Biochemist: The target is an aspartyl protease from Alteribacillus, possibly a single domain of it: MDLTVQNGLLTTTMTIFFQNKSLTVDEIIIDTGSTHTMISADVVSDIDITYQNNDPIYEAYGIGGSAYFFTKTMDEIHIGSYVWTHHPIDIGTLPPRHNGLIGLDLLMKQPLMIDFQKQILHSSMKNTSM

The starting design is a 78-residue minibinder: DNFVKFRAPLSLKLGDNIIPMLVIIIGPPGAEIDEEEMLEKFIEFFKLIFPDLSEEELEKLYKQKREKLDEQLKKLLQ

Here is the predicted structure of the unmutated complex.
């Protein structure tokens, strides 16, 4: 599948499914430096993925500063032909022009490879006739 | 080993509501915290999830968080 470079970052489109609703989000950053996948709270508010009573709020302090988020489990996550089921996503505030980050929690669960020069994501499955 | 991993569970009161929170600190020992950035990020996030709160109410909630976090950090060091 073709990937897109936005502001020097490798991005793709992700569709999330939550309680009979779906949202397609463009310009999600592929981030091998992140252990968890995150979506901007602004982006998901339109489909009723919101903070619920007694959901824990997480605050992470690191070298890059602080971040706040809560977590919701999606019914499905689609990136191209790849599908994850019942997978958590962190929902929080991100810098401007950041719709989300695809972390290793998703990337490492699929037989995928990234060709950086061609800007494509493809299968590493041993049955491919390439 | 050069990175400190610390988890501080705390609860914030907002009227009759209790907001459970987990603060996770990861970084080299002695790293300084930017208080202005912390307050800014707190207000930005909590304004999105509680849009009816004023900035004054959000700042009071932040002060509550800081006091409870400081209490936990003191207990850990004793």
């Amino acid at each position: 599948m073709d990937l897109t470079v936005q502001n020097g970052l490798l991005t793709t489109t992700m569709t999330i499914f939550f309680q009979n609703k779906s949202l397609t989000v463009d310009e999600i950053i592929i981030d091998t430096g992140s252990t968890h996948t995150m979506i901007s709270a602004d982006v998901v508010s339109d489909i009723d993925i919101t903070y619920q009573n007694n959901d824990p709020i997480y605050e992470a302090y690191g070298i890059g500063g602080s971040a706040y988020f809560f977590t919701k489990t999606m019914d499905e996550i689609h990136i191209g032909s790849y599908v994850w089921t019942h997978h958590p996503i962190d929902i929080g505030t991100l810098p401007p022009r950041h719709n989300g980050l695809i972390g290793l929690d998703l990337l490492m669960k699929q037989p995928l490879m990234i060709d950086f020069q061609k800007q494509i994501l493809h299968s590493s499955m041993k049955n491919t006739s390439m | 080993d050069n990175f400190v991993k610390f988890r501080a569970p705390l609860s914030l009161k907002l009227g009759d509501n209790i907001i459970p929170m987990l603060v996770i600190i990861i970084g080299p020992p002695g790293a300084e915290i930017d208080e202005e950035e912390m307050l800014e990020k707190f207000i930005e996030f909590f304004k999105l999830i509680f849009p009816d709160l004023s900035e004054e109410e959000l700042e009071k909630l932040y002060k509550q968080k800081r006091e409870k976090l400081d209490e936990q950090l003191k207990k850990l060091l004793q």

Where does it sit?

Structural biologist: The structures and binding outcomes here are all computed, not measured. The binder's second strand pairs with the target strand running from Ile57 to Tyr61, beside a target loop spanning Gly62 to Gly65. The binder's first helix lies across target Tyr51, Ile57, Tyr68, Phe70 and Thr93. Each trial changes the binder and is compared with the best design so far, the parent sequence.

Biochemist: What does M38E do? Met38, in the first helix, rests against target Tyr61 and Ser66.

Structural biologist: It is expected to help, and joins the parent sequence. Glu38 gives up that packing and sits near the like-charged target Glu59, so the contacts don't explain the gain.

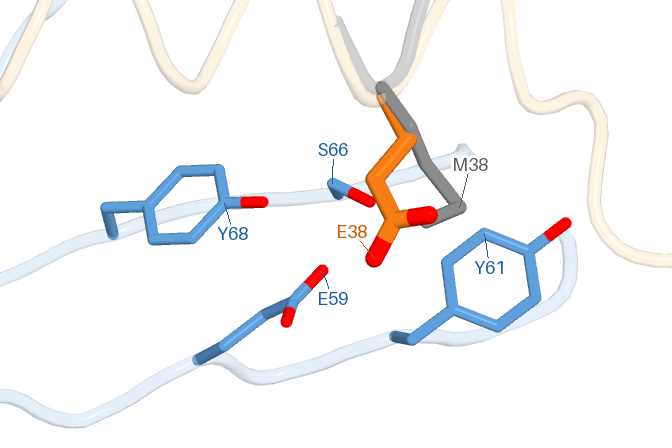
M38E near target Glu59, Tyr61, Ser66 and Tyr68, with the old side chain gray, the new one orange and target residues blue. These views use one predicted model apiece and draw its polar contacts as dashes; the text follows the consensus of the predictions, so the two can differ.

Biochemist: And I18K? Ile18, in the second strand, only grazes target Asn54.

Structural biologist: Predicted binding is essentially unchanged, so Ile18 stays. Lysine makes the same glancing contact, probably too peripheral to matter.

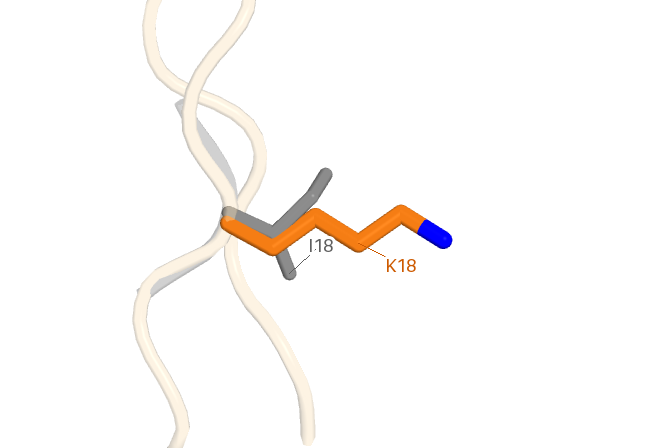
I18K, with no target residue close enough to be drawn.

Biochemist: How about L22N with F45L? Leu22 pairs its backbone with target Ile57 and Glu59 and touches Tyr58. Phe45, in the first helix, nestles among target Ile57, Tyr68, Phe69, Phe70, Gly92 and Thr93.

Structural biologist: Together they are expected to hurt badly. Asn22 keeps the strand contacts, while Leu45 no longer reaches target Ile57. An underfilled pocket is plausible, though the trial doesn't separate the replacements.

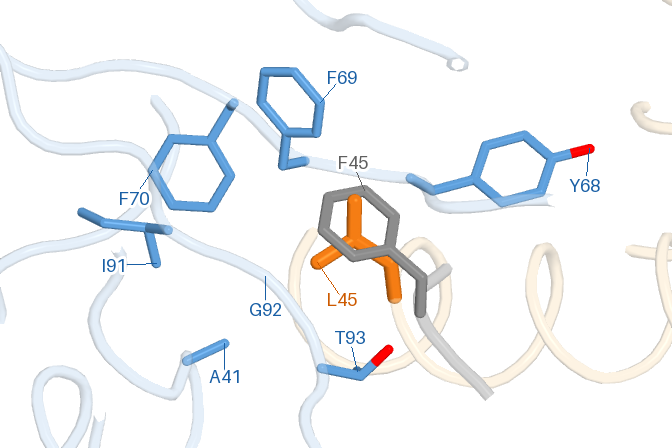
F45L amid target Tyr68, Phe69, Phe70, Gly92 and Thr93.

Biochemist: What about I33M with E38I? Loop residue Ile33 leans on target Tyr61, and Glu38 lies near target Glu59.

Structural biologist: This pair is expected to hurt. Both new side chains touch target Tyr61, and the like-charge pairing disappears. As with Met38, a hydrophobic residue may suit position 38 less well, but Met33 could also be responsible.

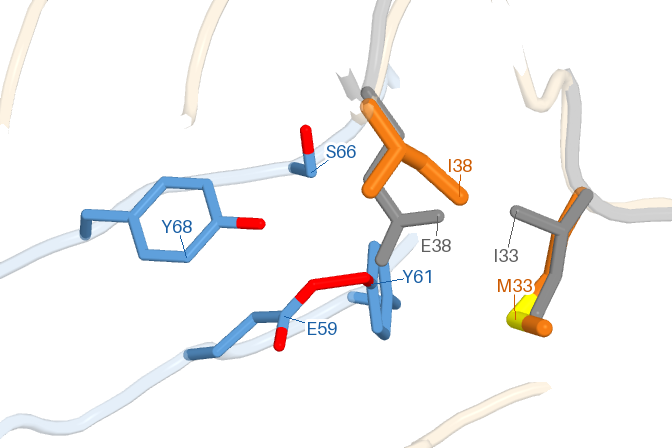
E38I and I33M near target Glu59, Tyr61, Ser66 and Tyr68.

Biochemist: F45Y adds a hydroxyl to the ring lying between target Ile57, Tyr68 and Phe70. What happens?

Structural biologist: That is expected to hurt severely. Tyr45 hydrogen-bonds to the backbone of target Phe70 and Ile91, but stops packing against Ile57 and Phe70. Accommodating the hydroxyl seems to cost more than those bonds return.

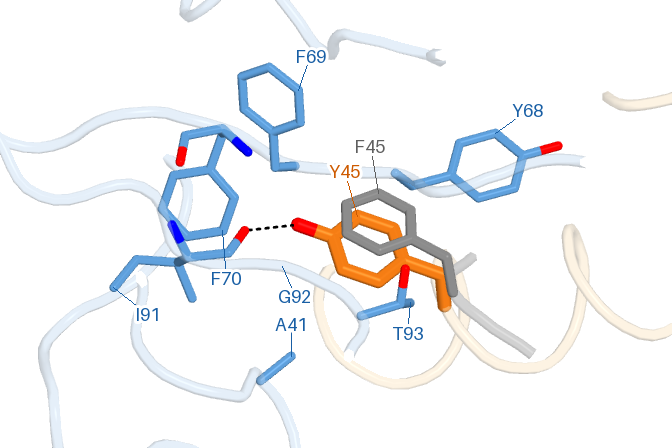
F45Y among target Ala41, Tyr68, Phe70, Ile91 and Thr93.

Biochemist: Take E38Q with F45L. Glu38 neighbors target Glu59, and Phe45 fills the pocket by target Ile57 and Phe70.

Structural biologist: The combination is expected to hurt a great deal. Gln38 touches target Tyr61 and hydrogen-bonds to Ser66, while Leu45 loses target Ile57 and Phe70. Poorer filling may again contribute, although the glutamine could share the blame.

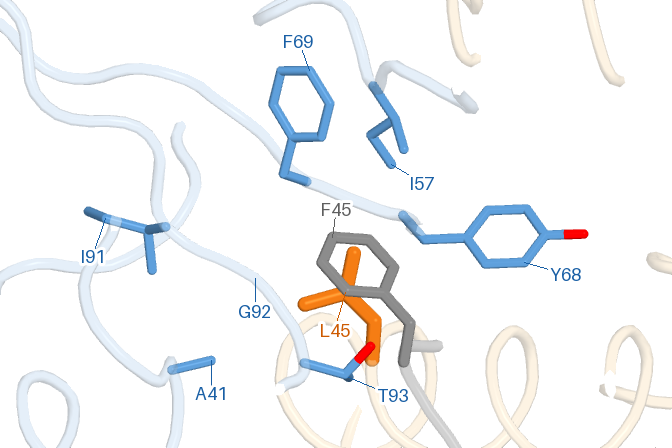
F45L near target Ile57, Tyr68, Phe69, Gly92 and Thr93.

Biochemist: And I24R with F45N? Ile24 makes backbone hydrogen bonds to target Glu59 and Tyr61, and Phe45 occupies its largely hydrophobic pocket.

Structural biologist: They are expected to hurt heavily. No reliable bound arrangement emerges, so I can't describe new contacts. A small polar amide seems ill suited to that pocket, but the arginine's part is unknown.

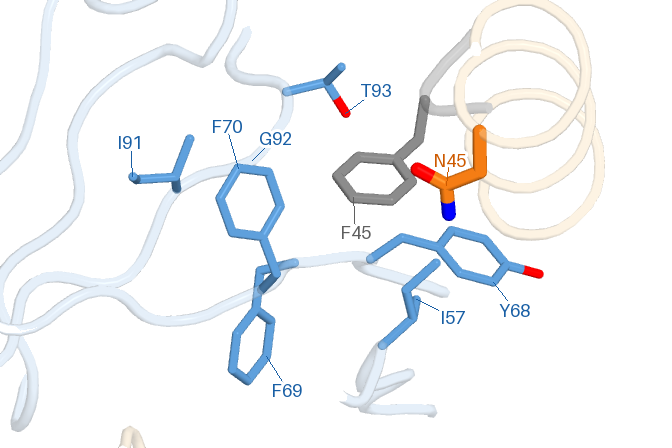
F45N laid onto the parent sequence's pose, near target Ile57, Tyr68, Phe70 and Thr93.

Biochemist: What of I24L with E38R? Ile24 pairs with the target strand, and Glu38 sits near the negative charge of target Glu59.

Structural biologist: No real change is expected, so neither is kept. Leu24 preserves the pairing, and Arg38 forms a salt bridge with target Glu59 and touches Tyr61. Turning apparent repulsion into attraction brings no net gain here, suggesting that this charge pair isn't decisive.

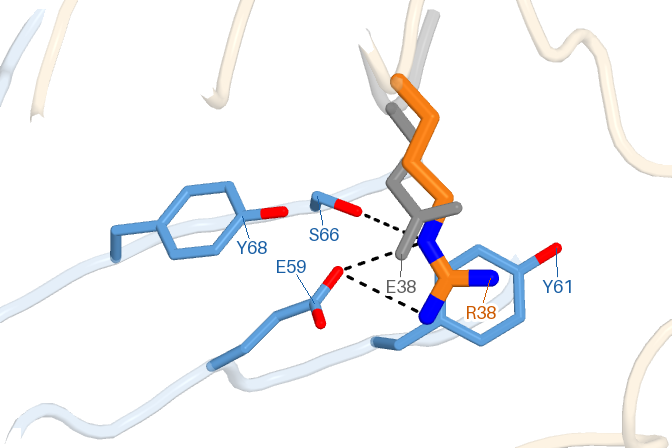
E38R beside target Glu59, Tyr61, Ser66 and Tyr68.

Biochemist: How do A31D and E37R fare? Ala31 is in a loop and Glu37 in the first helix, neither steadily touching the target.

Structural biologist: They are expected to help, and both enter the parent sequence. Neither makes a steady contact itself, but binder Gly30 gains a backbone hydrogen bond with target Ile63. Binder Glu38 now lies against target Gly65, clear of Glu59, while binder Ile25 and Ile33 ease off target Tyr61. The pair may work indirectly by repositioning the binder's loop, and neither can be credited alone.

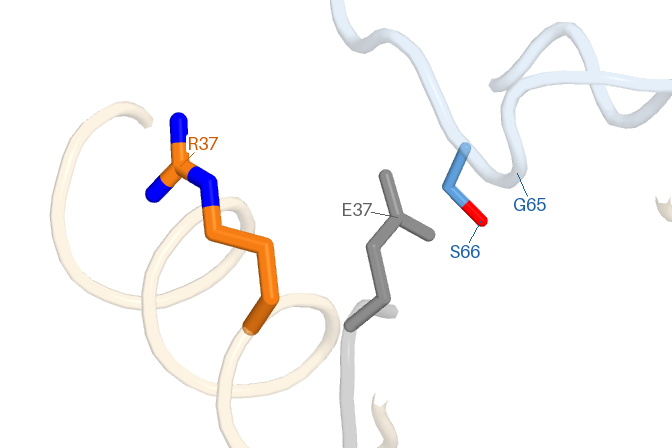
E37R near target Gly65 and Ser66.

Biochemist: What about P20K with F45L? Pro20 touches target Asn54 and Pro56 and pairs its backbone with Ile57, while Phe45 spans the pocket from target Ile57 to Thr93.

Structural biologist: These are expected to hurt. Lys20 merely brushes target Ile57, and Leu45 retains only target Tyr68, Phe69 and Phe70. Strand and helix both appear to loosen, so either could account for it.

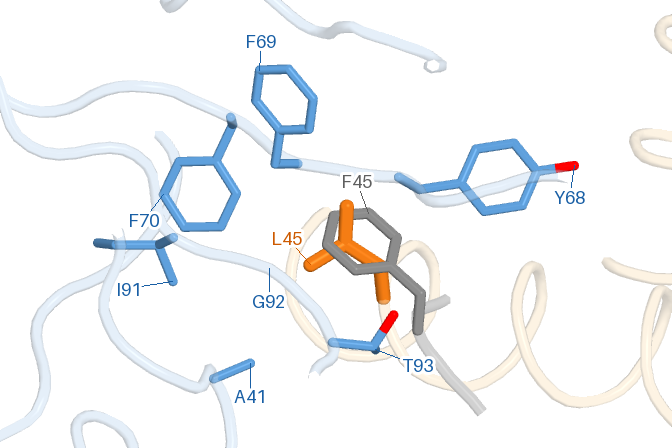
F45L beside target Tyr68, Phe69, Phe70, Gly92 and Thr93.

Biochemist: And G27V with I49V? Loop residue Gly27 skims target Tyr61 and Gly62. Ile49, in the first helix, contacts target Tyr51, Ile57 and Phe70.

Structural biologist: The prediction hardly moves, and the parent sequence stands. Val27 bonds to the backbone of target Tyr61 and touches Gly62 and Ile63, but the shorter Val49 loses target Ile57, and binder Gly30 loses its hydrogen bond. Gains and losses may cancel.

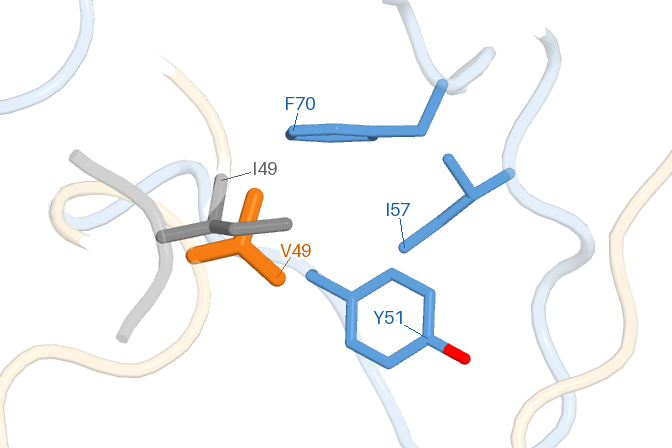
I49V near target Tyr51, Ile57 and Phe70.

Biochemist: Consider I18P with L22Q. Ile18 scarcely meets target Asn54, while Leu22 pairs with the target strand and rests on Tyr58.

Structural biologist: Binding is expected to stay about level, so neither is adopted. Pro18 has no steady contact, and Gln22 keeps the pairing and the contact with target Tyr58. Position 22 apparently tolerates a polar side chain, perhaps because it works mainly through its backbone.

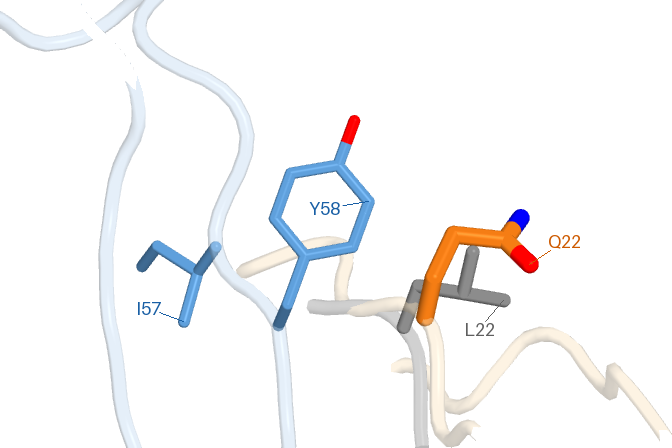
L22Q beside target Ile57 and Tyr58.

Biochemist: What does I24T do on its own? Ile24 meets target Glu59 and Tyr61 through its backbone.

Structural biologist: It is expected to make little difference, and Ile24 remains. Threonine, also branched and comfortable in strands, keeps those hydrogen bonds. Like the leucine variant, it suggests some freedom in this side chain.

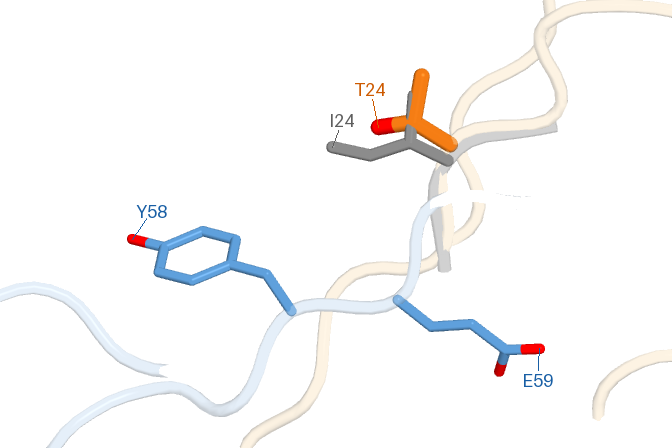
I24T next to target Tyr58 and Glu59.

Biochemist: And P29L? Pro29 lies in the loop, against target Tyr61.

Structural biologist: That looks neutral in the prediction and isn't kept. Leu29 also rests on target Tyr61, although binder Gly30 loses its bond to target Ile63. Neither proline's ring nor that bond seems indispensable.

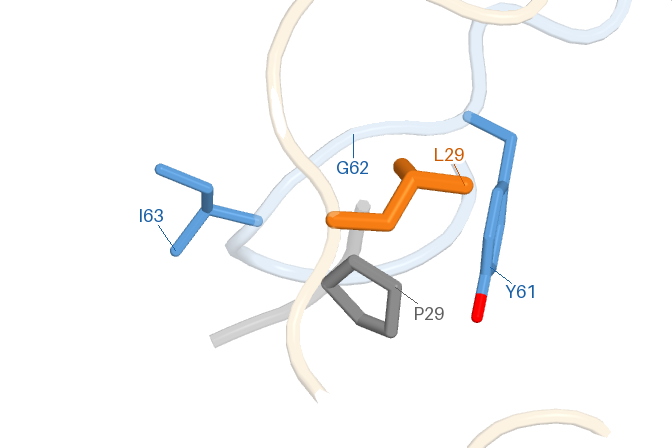
P29L near target Tyr61, Gly62 and Ile63.

Biochemist: How about N17K with F45L? Asn17, in the second strand, has no steady target contact, and Phe45 sits in its pocket.

Structural biologist: The pair is expected to hurt greatly. Lys17 stays clear of the target, while Leu45 loses target Ile57, Gly92 and Thr93. Leucine is never tested alone, but it is predicted to do poorly with each different partner, which points to position 45.

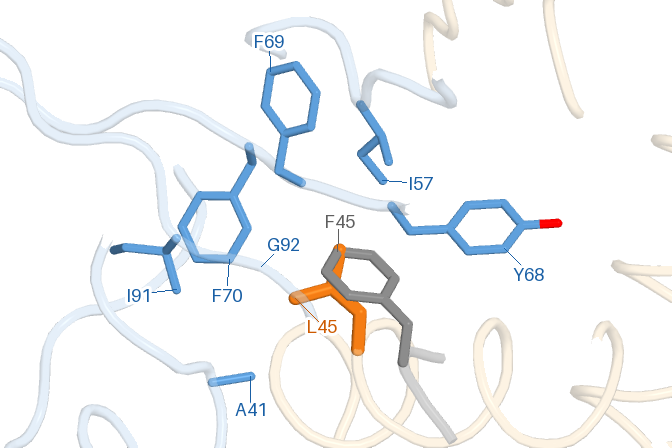
F45L among target Ile57, Tyr68, Phe69, Phe70 and Gly92.

Biochemist: F45W puts a larger ring where Phe45 meets target Ile57, Tyr68, Phe70 and Gly92. What follows?

Structural biologist: It is expected to hurt sharply. Trp45 keeps much of the packing and hydrogen-bonds to the backbone of target Tyr68, but loses Gly92, and the binder shifts position. The pocket seems matched to phenylalanine in both size and polarity.

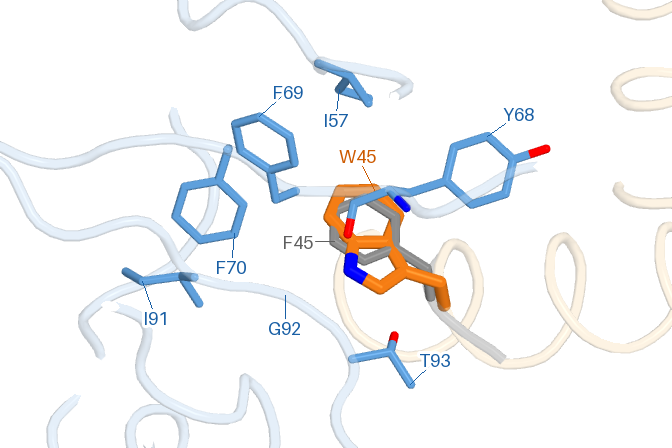
F45W amid target Ile57, Tyr68, Phe69, Phe70 and Thr93.

Biochemist: What about E38Q alone? In the present parent sequence, Glu38 touches target Gly65 and hydrogen-bonds to the side chain and backbone of Ser66.

Structural biologist: Removing the charge is expected to hurt. Gln38 still bonds to target Ser66, but loses its backbone and trades Gly65 for Tyr61. Binder Gly30 and Lys41 also lose bonds to the target loop. The carboxylate may help organize this region, though the earlier arginine variant suggests other arrangements can serve.

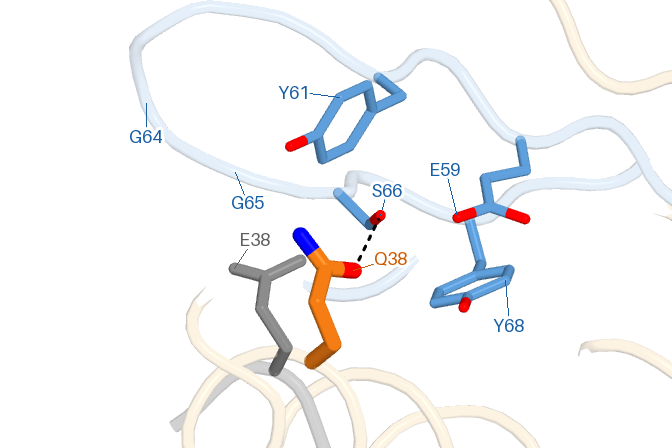
E38Q near target Tyr61, Gly64, Gly65 and Ser66.

Biochemist: And V23L with I25F? In the second strand, Val23 contacts target Glu59 and Ile25 lightly touches target Tyr61.

Structural biologist: They are expected to neither help nor hurt appreciably, so the parent sequence holds. Leu23 keeps its contact, and Phe25 settles against target Tyr61, but binder Glu38 loses a bond to target Ser66. Extra bulk here seems tolerated without being rewarded.

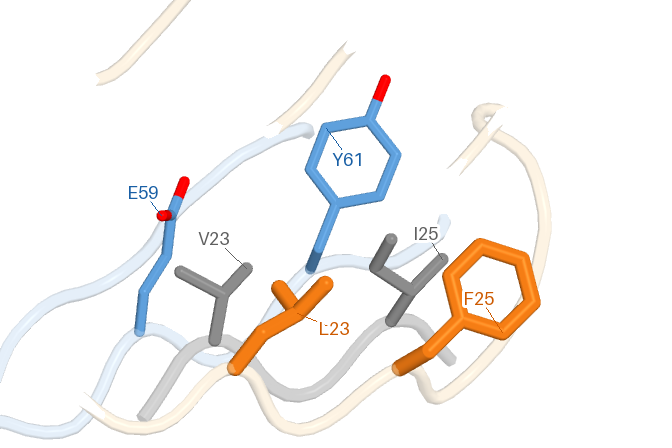
V23L and I25F beside target Glu59 and Tyr61.

Biochemist: What of P29A with L48G? Pro29 rests on target Tyr61, and Leu48, in the first helix, just brushes target Ala41, Asp42 and Thr93.

Structural biologist: Together they are expected to hurt badly. Ala29 still touches target Tyr61, Gly48 has no steady contact, and binder Phe45 loses target Gly92 and Thr93. Glycine may weaken the helix that positions Phe45. The tolerance of P29L fits that reading, though it doesn't clear alanine.

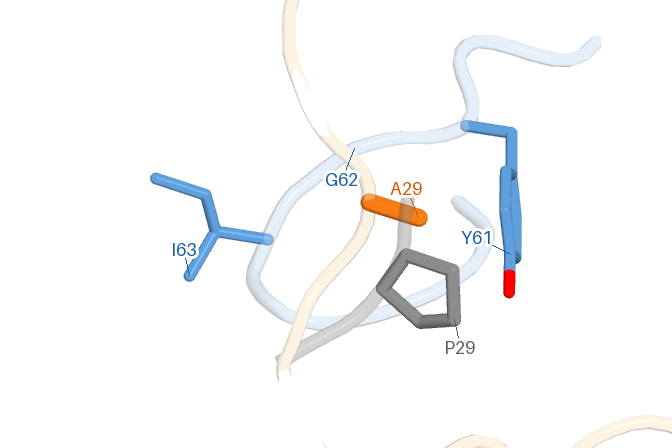
P29A near target Tyr61, Gly62 and Ile63.

Biochemist: Which design comes out best overall?

Structural biologist: The one carrying A31D, E37R and M38E, which is predicted to bind far better than the starting design, with a confidently modelled interface: DNFVKFRAPLSLKLGDNIIPMLVIIIGPPGDEIDEERELEKFIEFFKLIFPDLSEEELEKLYKQKREKLDEQLKKLLQ

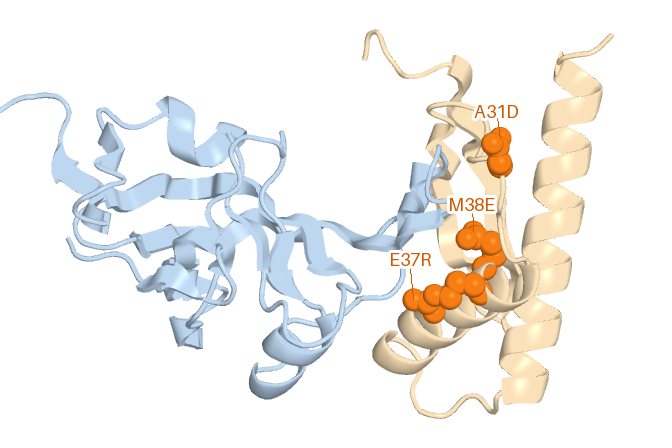
The whole final complex, with the target pale blue, the binder pale orange and the side chains that differ from the start as orange spheres.

Biochemist: So what does this target want from a binder?

Structural biologist: The predictions favor a strand whose backbone, at binder positions 20, 22, 24 and 26, pairs with target Ile57, Glu59 and Tyr61, with some side-chain freedom from 22 to 25. They most clearly favor phenylalanine at binder position 45, against target Ile57, Tyr68 and Phe70, with hydrophobic Phe42, Phe46, Ile49 and Phe50 around it. Near the target's glycine-rich loop, they favor glutamate at binder position 38, reaching target Ser66, together with the binder's Asp31 and Arg37.

They disfavor smaller, larger or more polar residues at 45, even those that add hydrogen bonds, and uncharged residues at 38. More tentatively, they favor keeping Pro20 and avoiding glycine at 48, in the helix that carries Phe45.